# Side-chain choices in a minibinder against a DjlA domain protein

The target is a co-chaperone DjlA N-terminal domain-containing protein from Myxococcota.

Target sequence: MDLEIGRDTLVALAAVVWADGEMAPEEAQGIRMAAQQLGLQQGDLSAVESAIAQRITLDHVETIRMNRLTRLFTYAAAGWVVGLKGHVDAKEQEALRLLGDRLGLSNVARERAERAVQSVGSASAGAFDLMALRSKLSAGLSQVGLE

Starting binder sequence: SELDKEEKDFEAILRMLHRMAMNLPSGASGILMKLIEYIFQVTVWELLDVPEAKREAEKAENN

This is the structural model for those sequences.
């Protein structure tokens, strides 16, 4: 099973962010930077750029190439993104539900993804700490016996 | 077996994500860092479930 974090995931995130009709510049830049730092090729970068520049809907999300893990983490990331505002409005909740349907995720799978969002927790006071990320991942490798 | 292959795939994914985090620049996107963290967490849970899946397959085979 190959993991693919790429265009389709980032387009799905953009579609969910657009659910209330708005895309904040910070959200657009974050998605753009993620696409660049993932090393997406020019065609895929253009697709992501289009998705953050103009409102899209879940109809634009291609799921056929997503394997099970890609679908799970896409749903988890979308749930996190919509929760960043401190509350989730009805349009974002519906978009997240529709994303789950489109990804073919069972209720159990969605609950697992939501647990991942809760387990990772909110970033403290808007800070993203790369050293903390590295430490957590190293600890996780040890937990499953890969260290 | 198919479970053994899946287990190796999960292990490879966890190592890849760790390598990605080690290679990120100091100005890494917060969204990308969270994507890496969420995928890692979900993959850890999938990997932790493999022993239980093997036990259930043995139970079904014996029934």
């Amino acid at each position: 099973m190959d993991l693919e974090i790429g265009r389709d995931t980032l387009v799905a995130l953009a579609a969910v962010v657009w659910a209330d009709g708005e895309m904040a510049p910070e959200e657009a830049q974050g998605i753009r930077m993620a696409a660049q730092q993932l090393g997406l090729q020019q065609g895929d970068l253009s697709a992501v750029e289009s998705a953050i520049a103009q409102r899209i809907t879940l109809d634009h999300v291609e799921t056929i190439r997503m394997n099970r893990l890609t679908r799970l983490f896409t749903y988890a990331a979308a749930g996190w993104v919509v929760g960043l505002k401190g509350h989730v409005d009805a349009k974002e909740q519906e978009a997240l539900r529709l994303l789950g349907d489109r990804l073919g995720l069972s209720n159990v799978a969605r609950e697992r993804a939501e647990r991942a969002v809760q387990s990772v927790g909110s970033a403290s006071a808007g800070a993203f700490d790369l050293m903390a990320l590295r430490s957590k991942l190293s600890a996780g490798l040890s937990q499953v016996g890969l260290e | 077996s198919e479970l053994d292959k899946e287990e190796k795939d999960f292990e490879a994914i966890l190592r890849m994500l760790h390598r990605m985090a080690m290679n990120l620049p100091s100005g890494a996107s917060g969204i990308l860092m969270k994507l890496i963290e969420y995928i890692f967490q979900v993959t850890v849970w999938e990997l932790l479930d493999v022993p239980e899946a093997k036990r259930e397959a043995e139970k079904a085979e014996n029934n």

All structures and effects on binding described here are computed, not measured.

## 1. Serine in place of Met22

With serine in place of Met22, the binder is predicted to associate far less readily than the starting design, which remains the running best. Met22, in the binder's first helix, lies against target Arg134 and hydrogen-bonds to it through the backbone. The variant has no reliable pose, but serine may be too short to preserve that packing.

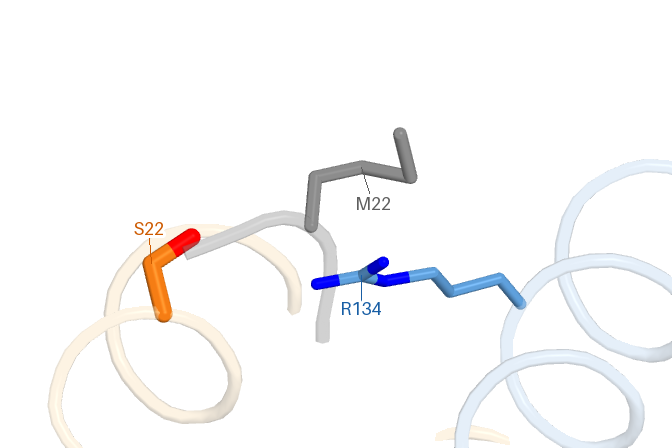
Serine (orange) in place of Met22 (gray) near target Arg134 (blue), with the variant laid onto the earlier design's pose. Here and below, any dashes link polar atoms that lie close in one sampled model; the text goes by what most predictions agree on, which may be fewer bonds.

## 2. Aspartate in place of Ser26

In silico, aspartate in place of Ser26 sharply lowers affinity relative to the running best, and the mutation is dropped. Ser26 sits in the loop between the binder's helices and only grazes target Leu130. The variant cannot be placed with confidence, and so faint an original contact does not explain the loss.

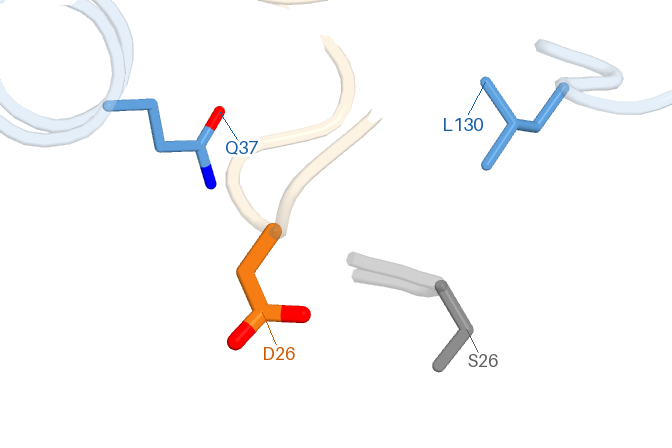
Aspartate in place of Ser26, overlaid on the earlier design's pose, with target Gln37 and Leu130.

## 3. Lysine in place of Gln41

Given lysine in place of Gln41, the variant is expected to fall far short of the running best in binding. Gln41, in the binder's second helix, rests against target Ala116, whereas the lysine variant has no dependable pose. A longer, positively charged side chain may be unwelcome here, perhaps because target Lys136 is nearby. Glutamine stays.

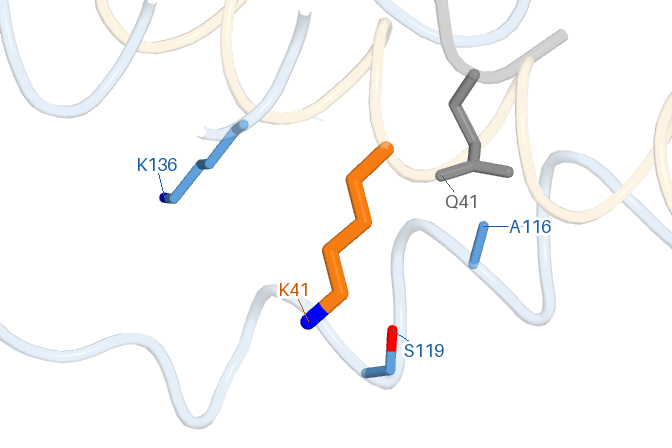
Lysine in place of Gln41, with target Ala116, Ser119 and Lys136.

## 4. Isoleucine in place of Tyr38

Per the model, isoleucine in place of Tyr38 probably boosts affinity, and this variant becomes the running best. In the second helix, tyrosine hydrogen-bonds to target Trp80 and contacts that ring along with target Ala116, Val117 and Val120. Isoleucine settles against target Ala76 and Trp80.

Elsewhere, binder Lys34 gains a hydrogen bond to the backbone of target Val120, while binder Gly27 loses its backbone bond to target Gln37. A compact hydrophobic side chain may suit this site better than a large ring, even though it reaches less of the target.

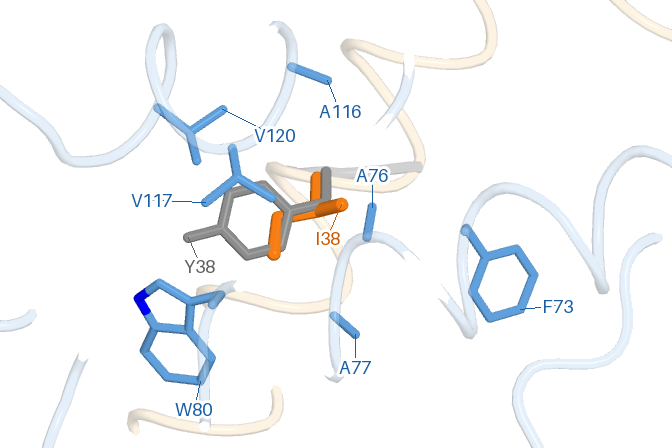
Isoleucine in place of Tyr38, among target residues including Ala76, Trp80, Ala116 and Val120.

## 5. Alanine in place of Leu24

The variant with alanine in place of Leu24 is predicted to associate much less readily than the running best, so leucine is kept. This loop residue covers target Leu130 and makes a backbone hydrogen bond to target Arg134. No trustworthy pose emerges with alanine, suggesting that leucine's hydrophobic bulk helps anchor the loop.

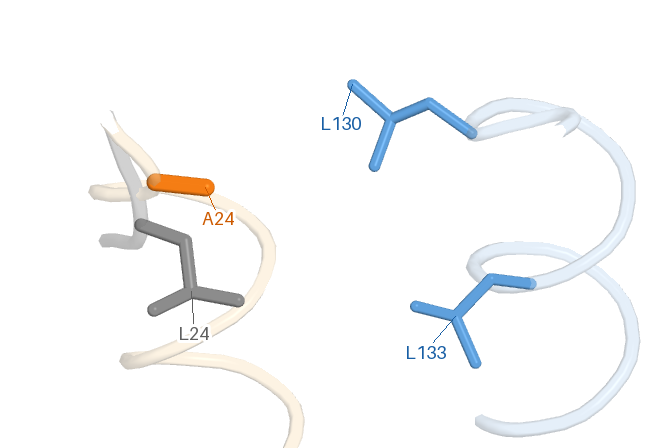
Alanine in place of Leu24, with target Leu130 and Leu133.

## 6. Serine in place of Gly30

With serine in place of Gly30, computed affinity is on par with the running best. At the start of the second helix, glycine just brushes target Phe128, while serine leans on target Ala125. There seems to be room for a side chain but little reward for it, and glycine stays.

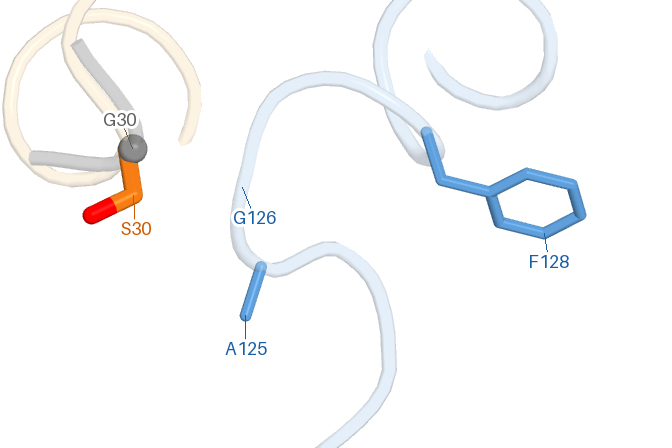
Serine in place of binder Gly30, with target Ala125, Gly126 and Phe128.

## 7. Tyrosine in place of Leu17

Given tyrosine in place of Leu17, binding is expected to fall well below that of the running best. Leu17, in the first helix, has only glancing contact with target Leu3, Ile5 and Leu137. The variant's pose is uncertain, though a rigid ring with a polar tip plausibly fits poorly among these aliphatic side chains. Leucine is retained.

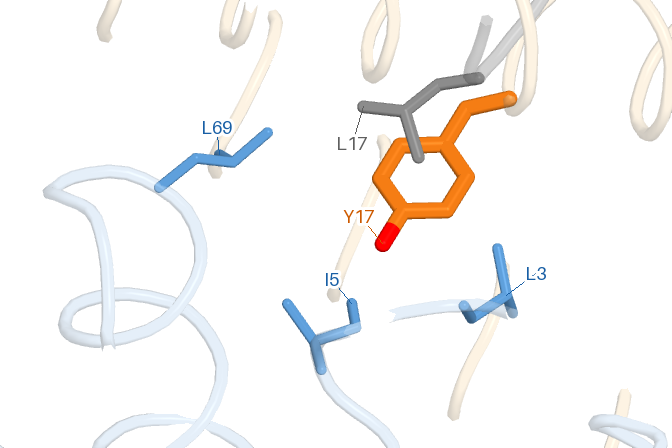
Tyrosine in place of Leu17, with target Leu3, Ile5 and Leu69.

## 8. Arginine in place of Glu6

Per the model, arginine in place of Glu6 probably lowers affinity greatly, and the running best stands. Glu6, early in the first helix, forms a salt bridge with target Arg68, whereas arginine finds no lasting partner.

Binder Phe10 also loses target Leu69, and binder Glu11 and Leu14 lose target Leu146. New packing, of binder Leu14 and Leu17 against target Leu137 and of binder Lys34 against target Val120, does not compensate. The charge reversal likely replaces attraction with repulsion and shifts the helix.

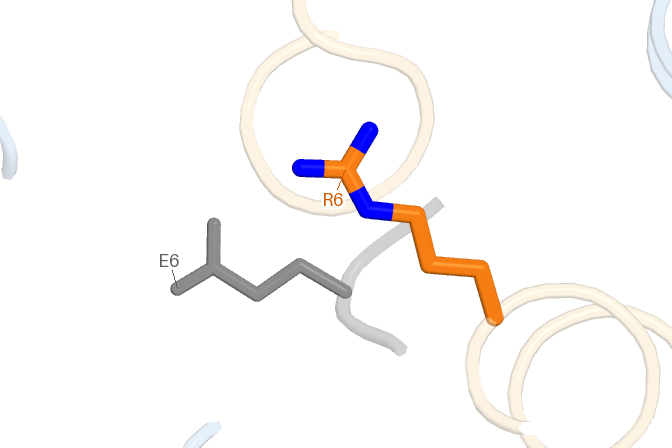
Arginine in place of Glu6, with the old binder laid onto the new pose and no target residue close enough to draw.

## 9. Glycine in place of Ile39

With glycine in place of Ile39, the variant is predicted to associate far more readily than the running best. It takes over that role, carrying both Ile38 and Gly39. In the second helix, Ile39 presses against target Leu3, Ile5 and Phe73, while glycine hardly reaches Leu3 and Phe73.

Binder Ile13 now meets target Asp2 and binder Leu35 meets target Ile5, although binder Leu48 loses target Val144. One inference is that isoleucine crowds this spot, and removing it lets neighbouring residues seat better. A side chain that touches the target is not necessarily helping.

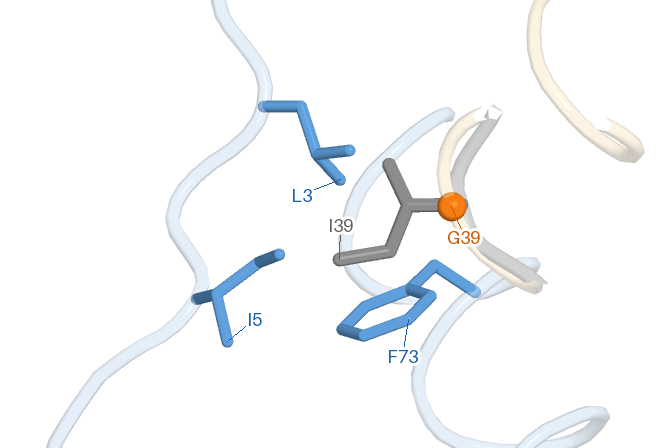
Glycine in place of Ile39, with target Leu3, Ile5 and Phe73.

## 10. Glutamine in place of Asp49

In silico, glutamine in place of Asp49 leaves affinity level with the running best, and it is not adopted. Asp49, in the second helix, forms a salt bridge with target Arg112. Glutamine makes no persistent contact, while binder Ile38 picks up target Ala77. The bridge may contribute little, or the new packing may offset its loss.

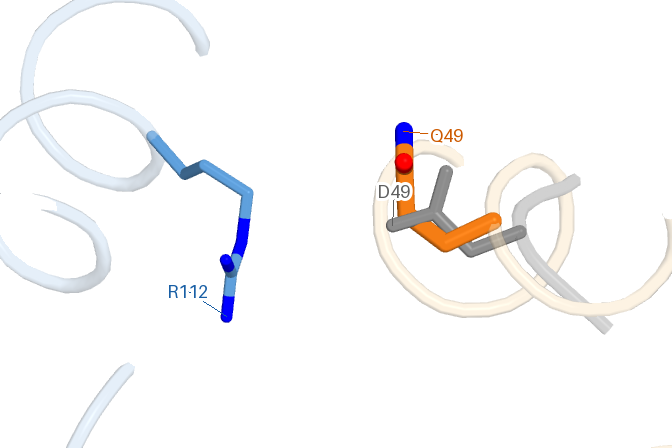
Glutamine in place of Asp49, with target Arg112.

## 11. Leucine in place of Glu37

Given leucine in place of Glu37, the variant is expected to roughly equal the running best in binding. Both side chains reach from the second helix to target Val120, Leu133 and Lys136. Leucine gives up the salt bridge to Lys136 and adds target Phe128.

Binder Met33 gains target Asp129 and binder Ile36 gains target Leu133, while binder His18 loses packing against target Ser138. Added packing seems to balance the lost charge pair, and glutamate stays.

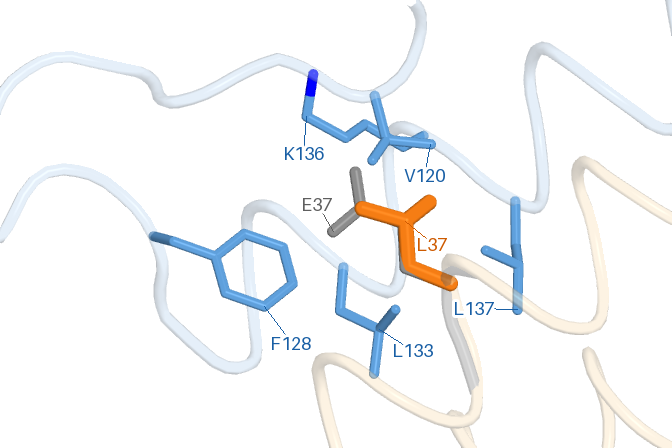
Leucine in place of Glu37, with target Val120, Phe128, Leu133, Lys136 and Leu137.

## 12. Alanine in place of Gln41

Per the model, alanine in place of Gln41 probably makes little difference to affinity, so the running best is unchanged. Glutamine's packing against target Ala116 and Val120 fades to a light touch, and binder Ile38 gains target Ala77. Since glutamine appears dispensable, the earlier lysine result more likely reflects what lysine introduces than what it removes.

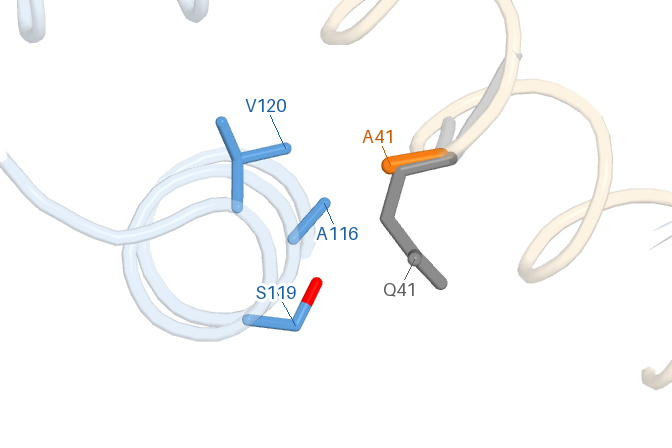
Alanine in place of Gln41, with target Ala116, Ser119 and Val120.

## 13. Aspartate in place of Trp45

The variant with aspartate in place of Trp45 is predicted to associate far less readily than the running best and is set aside. Trp45, in the second helix, lies across target Arg115 and Ala116, whereas aspartate holds no stable contact. Despite the arginine's positive charge, this patch seems to need a broad packing surface that a short carboxylate cannot supply.

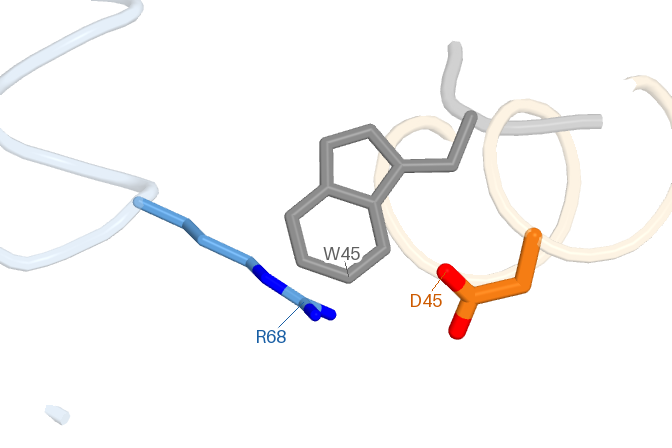
Aspartate in place of Trp45, with target Arg68 and the old binder laid onto the new pose.

## 14. Valine in place of Leu14

With valine in place of Leu14, computed affinity about matches the running best. From the first helix, leucine contacts target Leu146. Valine keeps that contact and adds target Leu141, while binder Leu48 regains target Val144. Either aliphatic residue appears adequate for this hydrophobic patch, and leucine is carried forward.

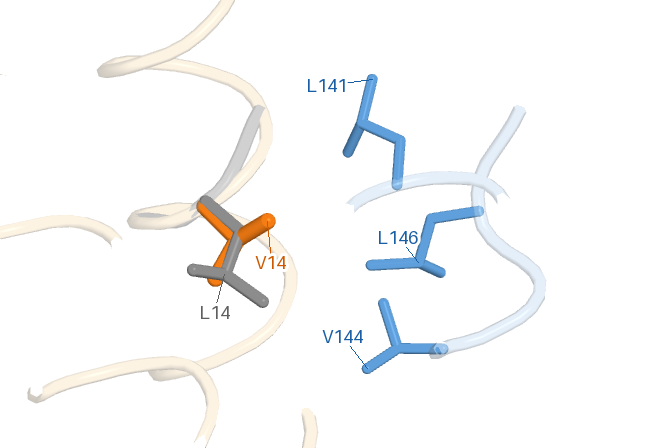
Valine in place of Leu14, with target Leu141, Val144 and Leu146.

## 15. Valine in place of Gly30

Given valine in place of Gly30, the binder is expected to bind about as well as the running best, which keeps its glycine. The faint contact with target Phe128 gives way to no consistent contact at all. Together with the serine variant, this suggests a tolerant position that contributes little.

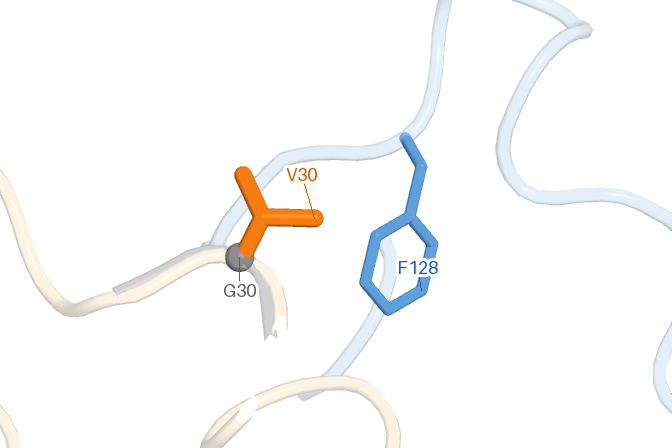
Valine in place of binder Gly30, with target Phe128.

## 16. Glutamine in place of Met22

Per the model, glutamine in place of Met22 probably leaves affinity much as it is, and methionine stays. Glutamine preserves both the packing against target Arg134 and the backbone hydrogen bond to it. Set beside the serine result in the starting design, this suggests that length matters more here than hydrophobicity.

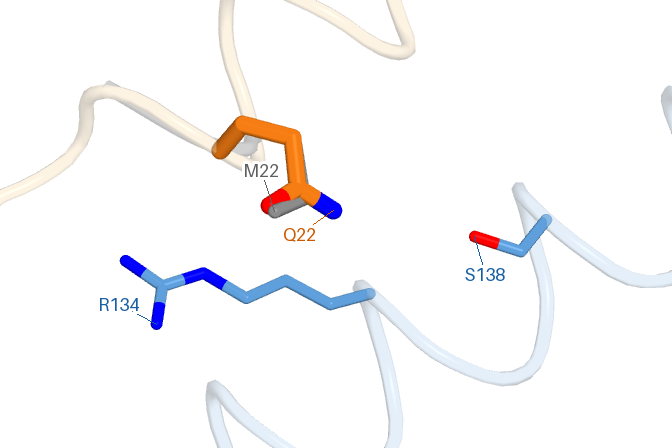
Glutamine in place of Met22, with target Arg134 and Ser138.

## 17. Tyrosine in place of Gly27

With tyrosine in place of Gly27, the variant is predicted to associate about as readily as the running best. Either residue at this loop position merely skims target Met33 and Gln37. The ring apparently finds no surface to settle on, and the mutation is not kept.

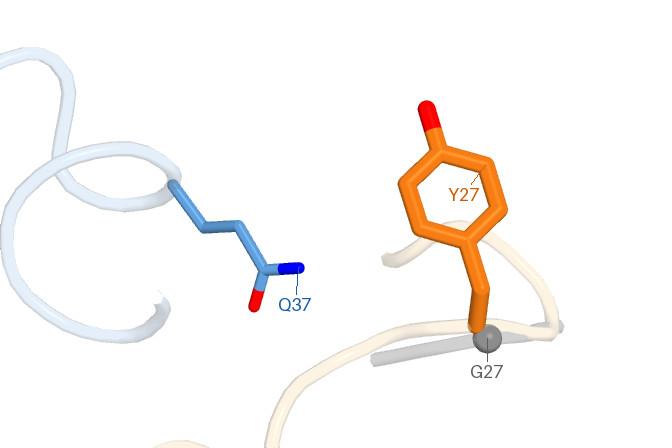
Tyrosine in place of Gly27, with target Gln37.

## 18. Arginine in place of Pro51

In silico, arginine in place of Pro51 improves affinity, making this variant the running best. Proline, late in the second helix, has no sustained contact with the target, whereas arginine hydrogen-bonds to the backbone of target Val144. Binder Glu46 meanwhile loses its packing against target Leu72.

The new bond may explain the gain. Removing proline, which lacks the backbone amide hydrogen used in helical bonding, could also steady the helix.

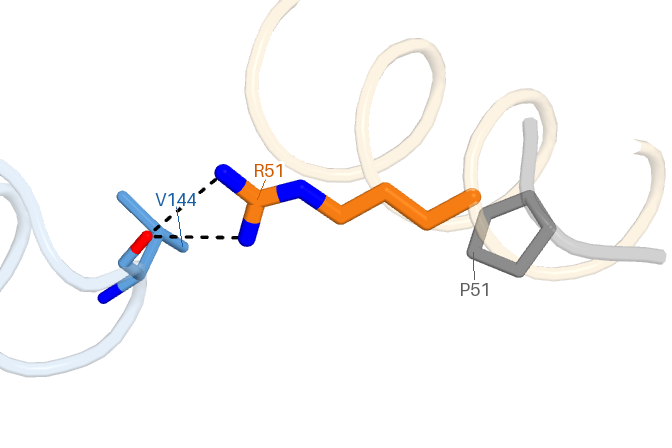
Arginine in place of Pro51, with target Val144.

## 19. Phenylalanine in place of Trp45

Given phenylalanine in place of Trp45, the variant is expected to roughly equal the running best in binding, so tryptophan stays. Tryptophan here contacts target Arg112, Arg115, Ala116 and Ser119, with a backbone hydrogen bond to Arg112. Phenylalanine retains only Arg115 and Ala116, while binder Gln41 gains packing against target Ser119 and binder Glu46 regains target Leu72. Unlike aspartate, a smaller aromatic ring seems to supply the packing that matters.

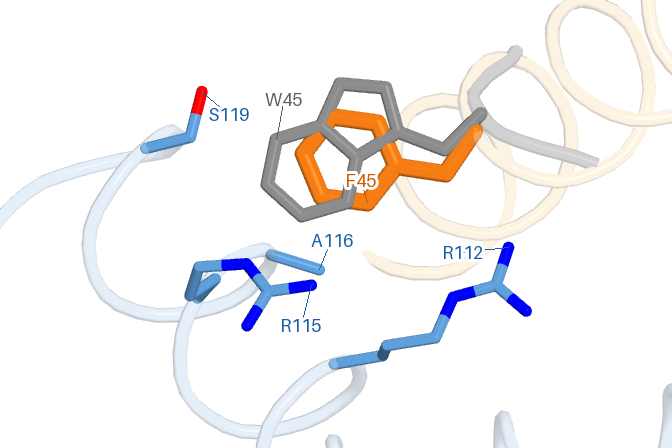
Phenylalanine in place of Trp45, with target Arg112, Arg115, Ala116 and Ser119.

## The final design

The best design overall has isoleucine in place of Tyr38, glycine in place of Ile39 and arginine in place of Pro51. It is predicted to bind far better than the starting design, with a confidently modelled interface.

Final binder sequence: SELDKEEKDFEAILRMLHRMAMNLPSGASGILMKLIEIGFQVTVWELLDVREAKREAEKAENN

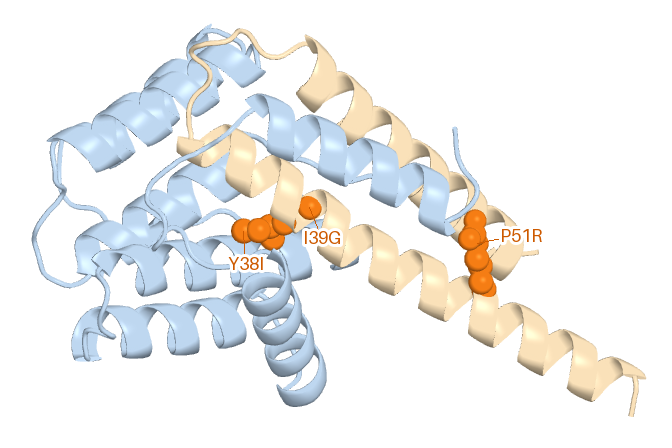
The whole final complex, with the target pale blue, the binder pale orange and the side chains that differ from the start as orange spheres.

## What this target wants from a binder

The predictions favor a largely hydrophobic interface with carefully limited bulk. On the binder's second helix, they favor compact, nonpolar Ile38 against target Ala76 and Trp80, glycine at 39 opposite target Leu3 and Phe73, and an aromatic ring at 45 over target Arg115 and Ala116. They also favor Arg51, which reaches the backbone of target Val144.

In the first helix and loop, they favor leucine over tyrosine at 17, a long side chain such as methionine or glutamine at 22 beside target Arg134, and leucine at 24 on target Leu130. Binder His18, Ser29, Leu32, Met33, Leu35 and Phe40 also line the modelled interface, but no variant tests them. Positions 14, 27, 30, 37 and 49 accept the mutations tried without clear predicted benefit.

The predictions disfavor arginine at 6, where glutamate pairs with target Arg68 in the starting design, as well as lysine at 41 and aspartate at 26 or 45. They also disfavor shortening position 22 to serine or position 24 to alanine.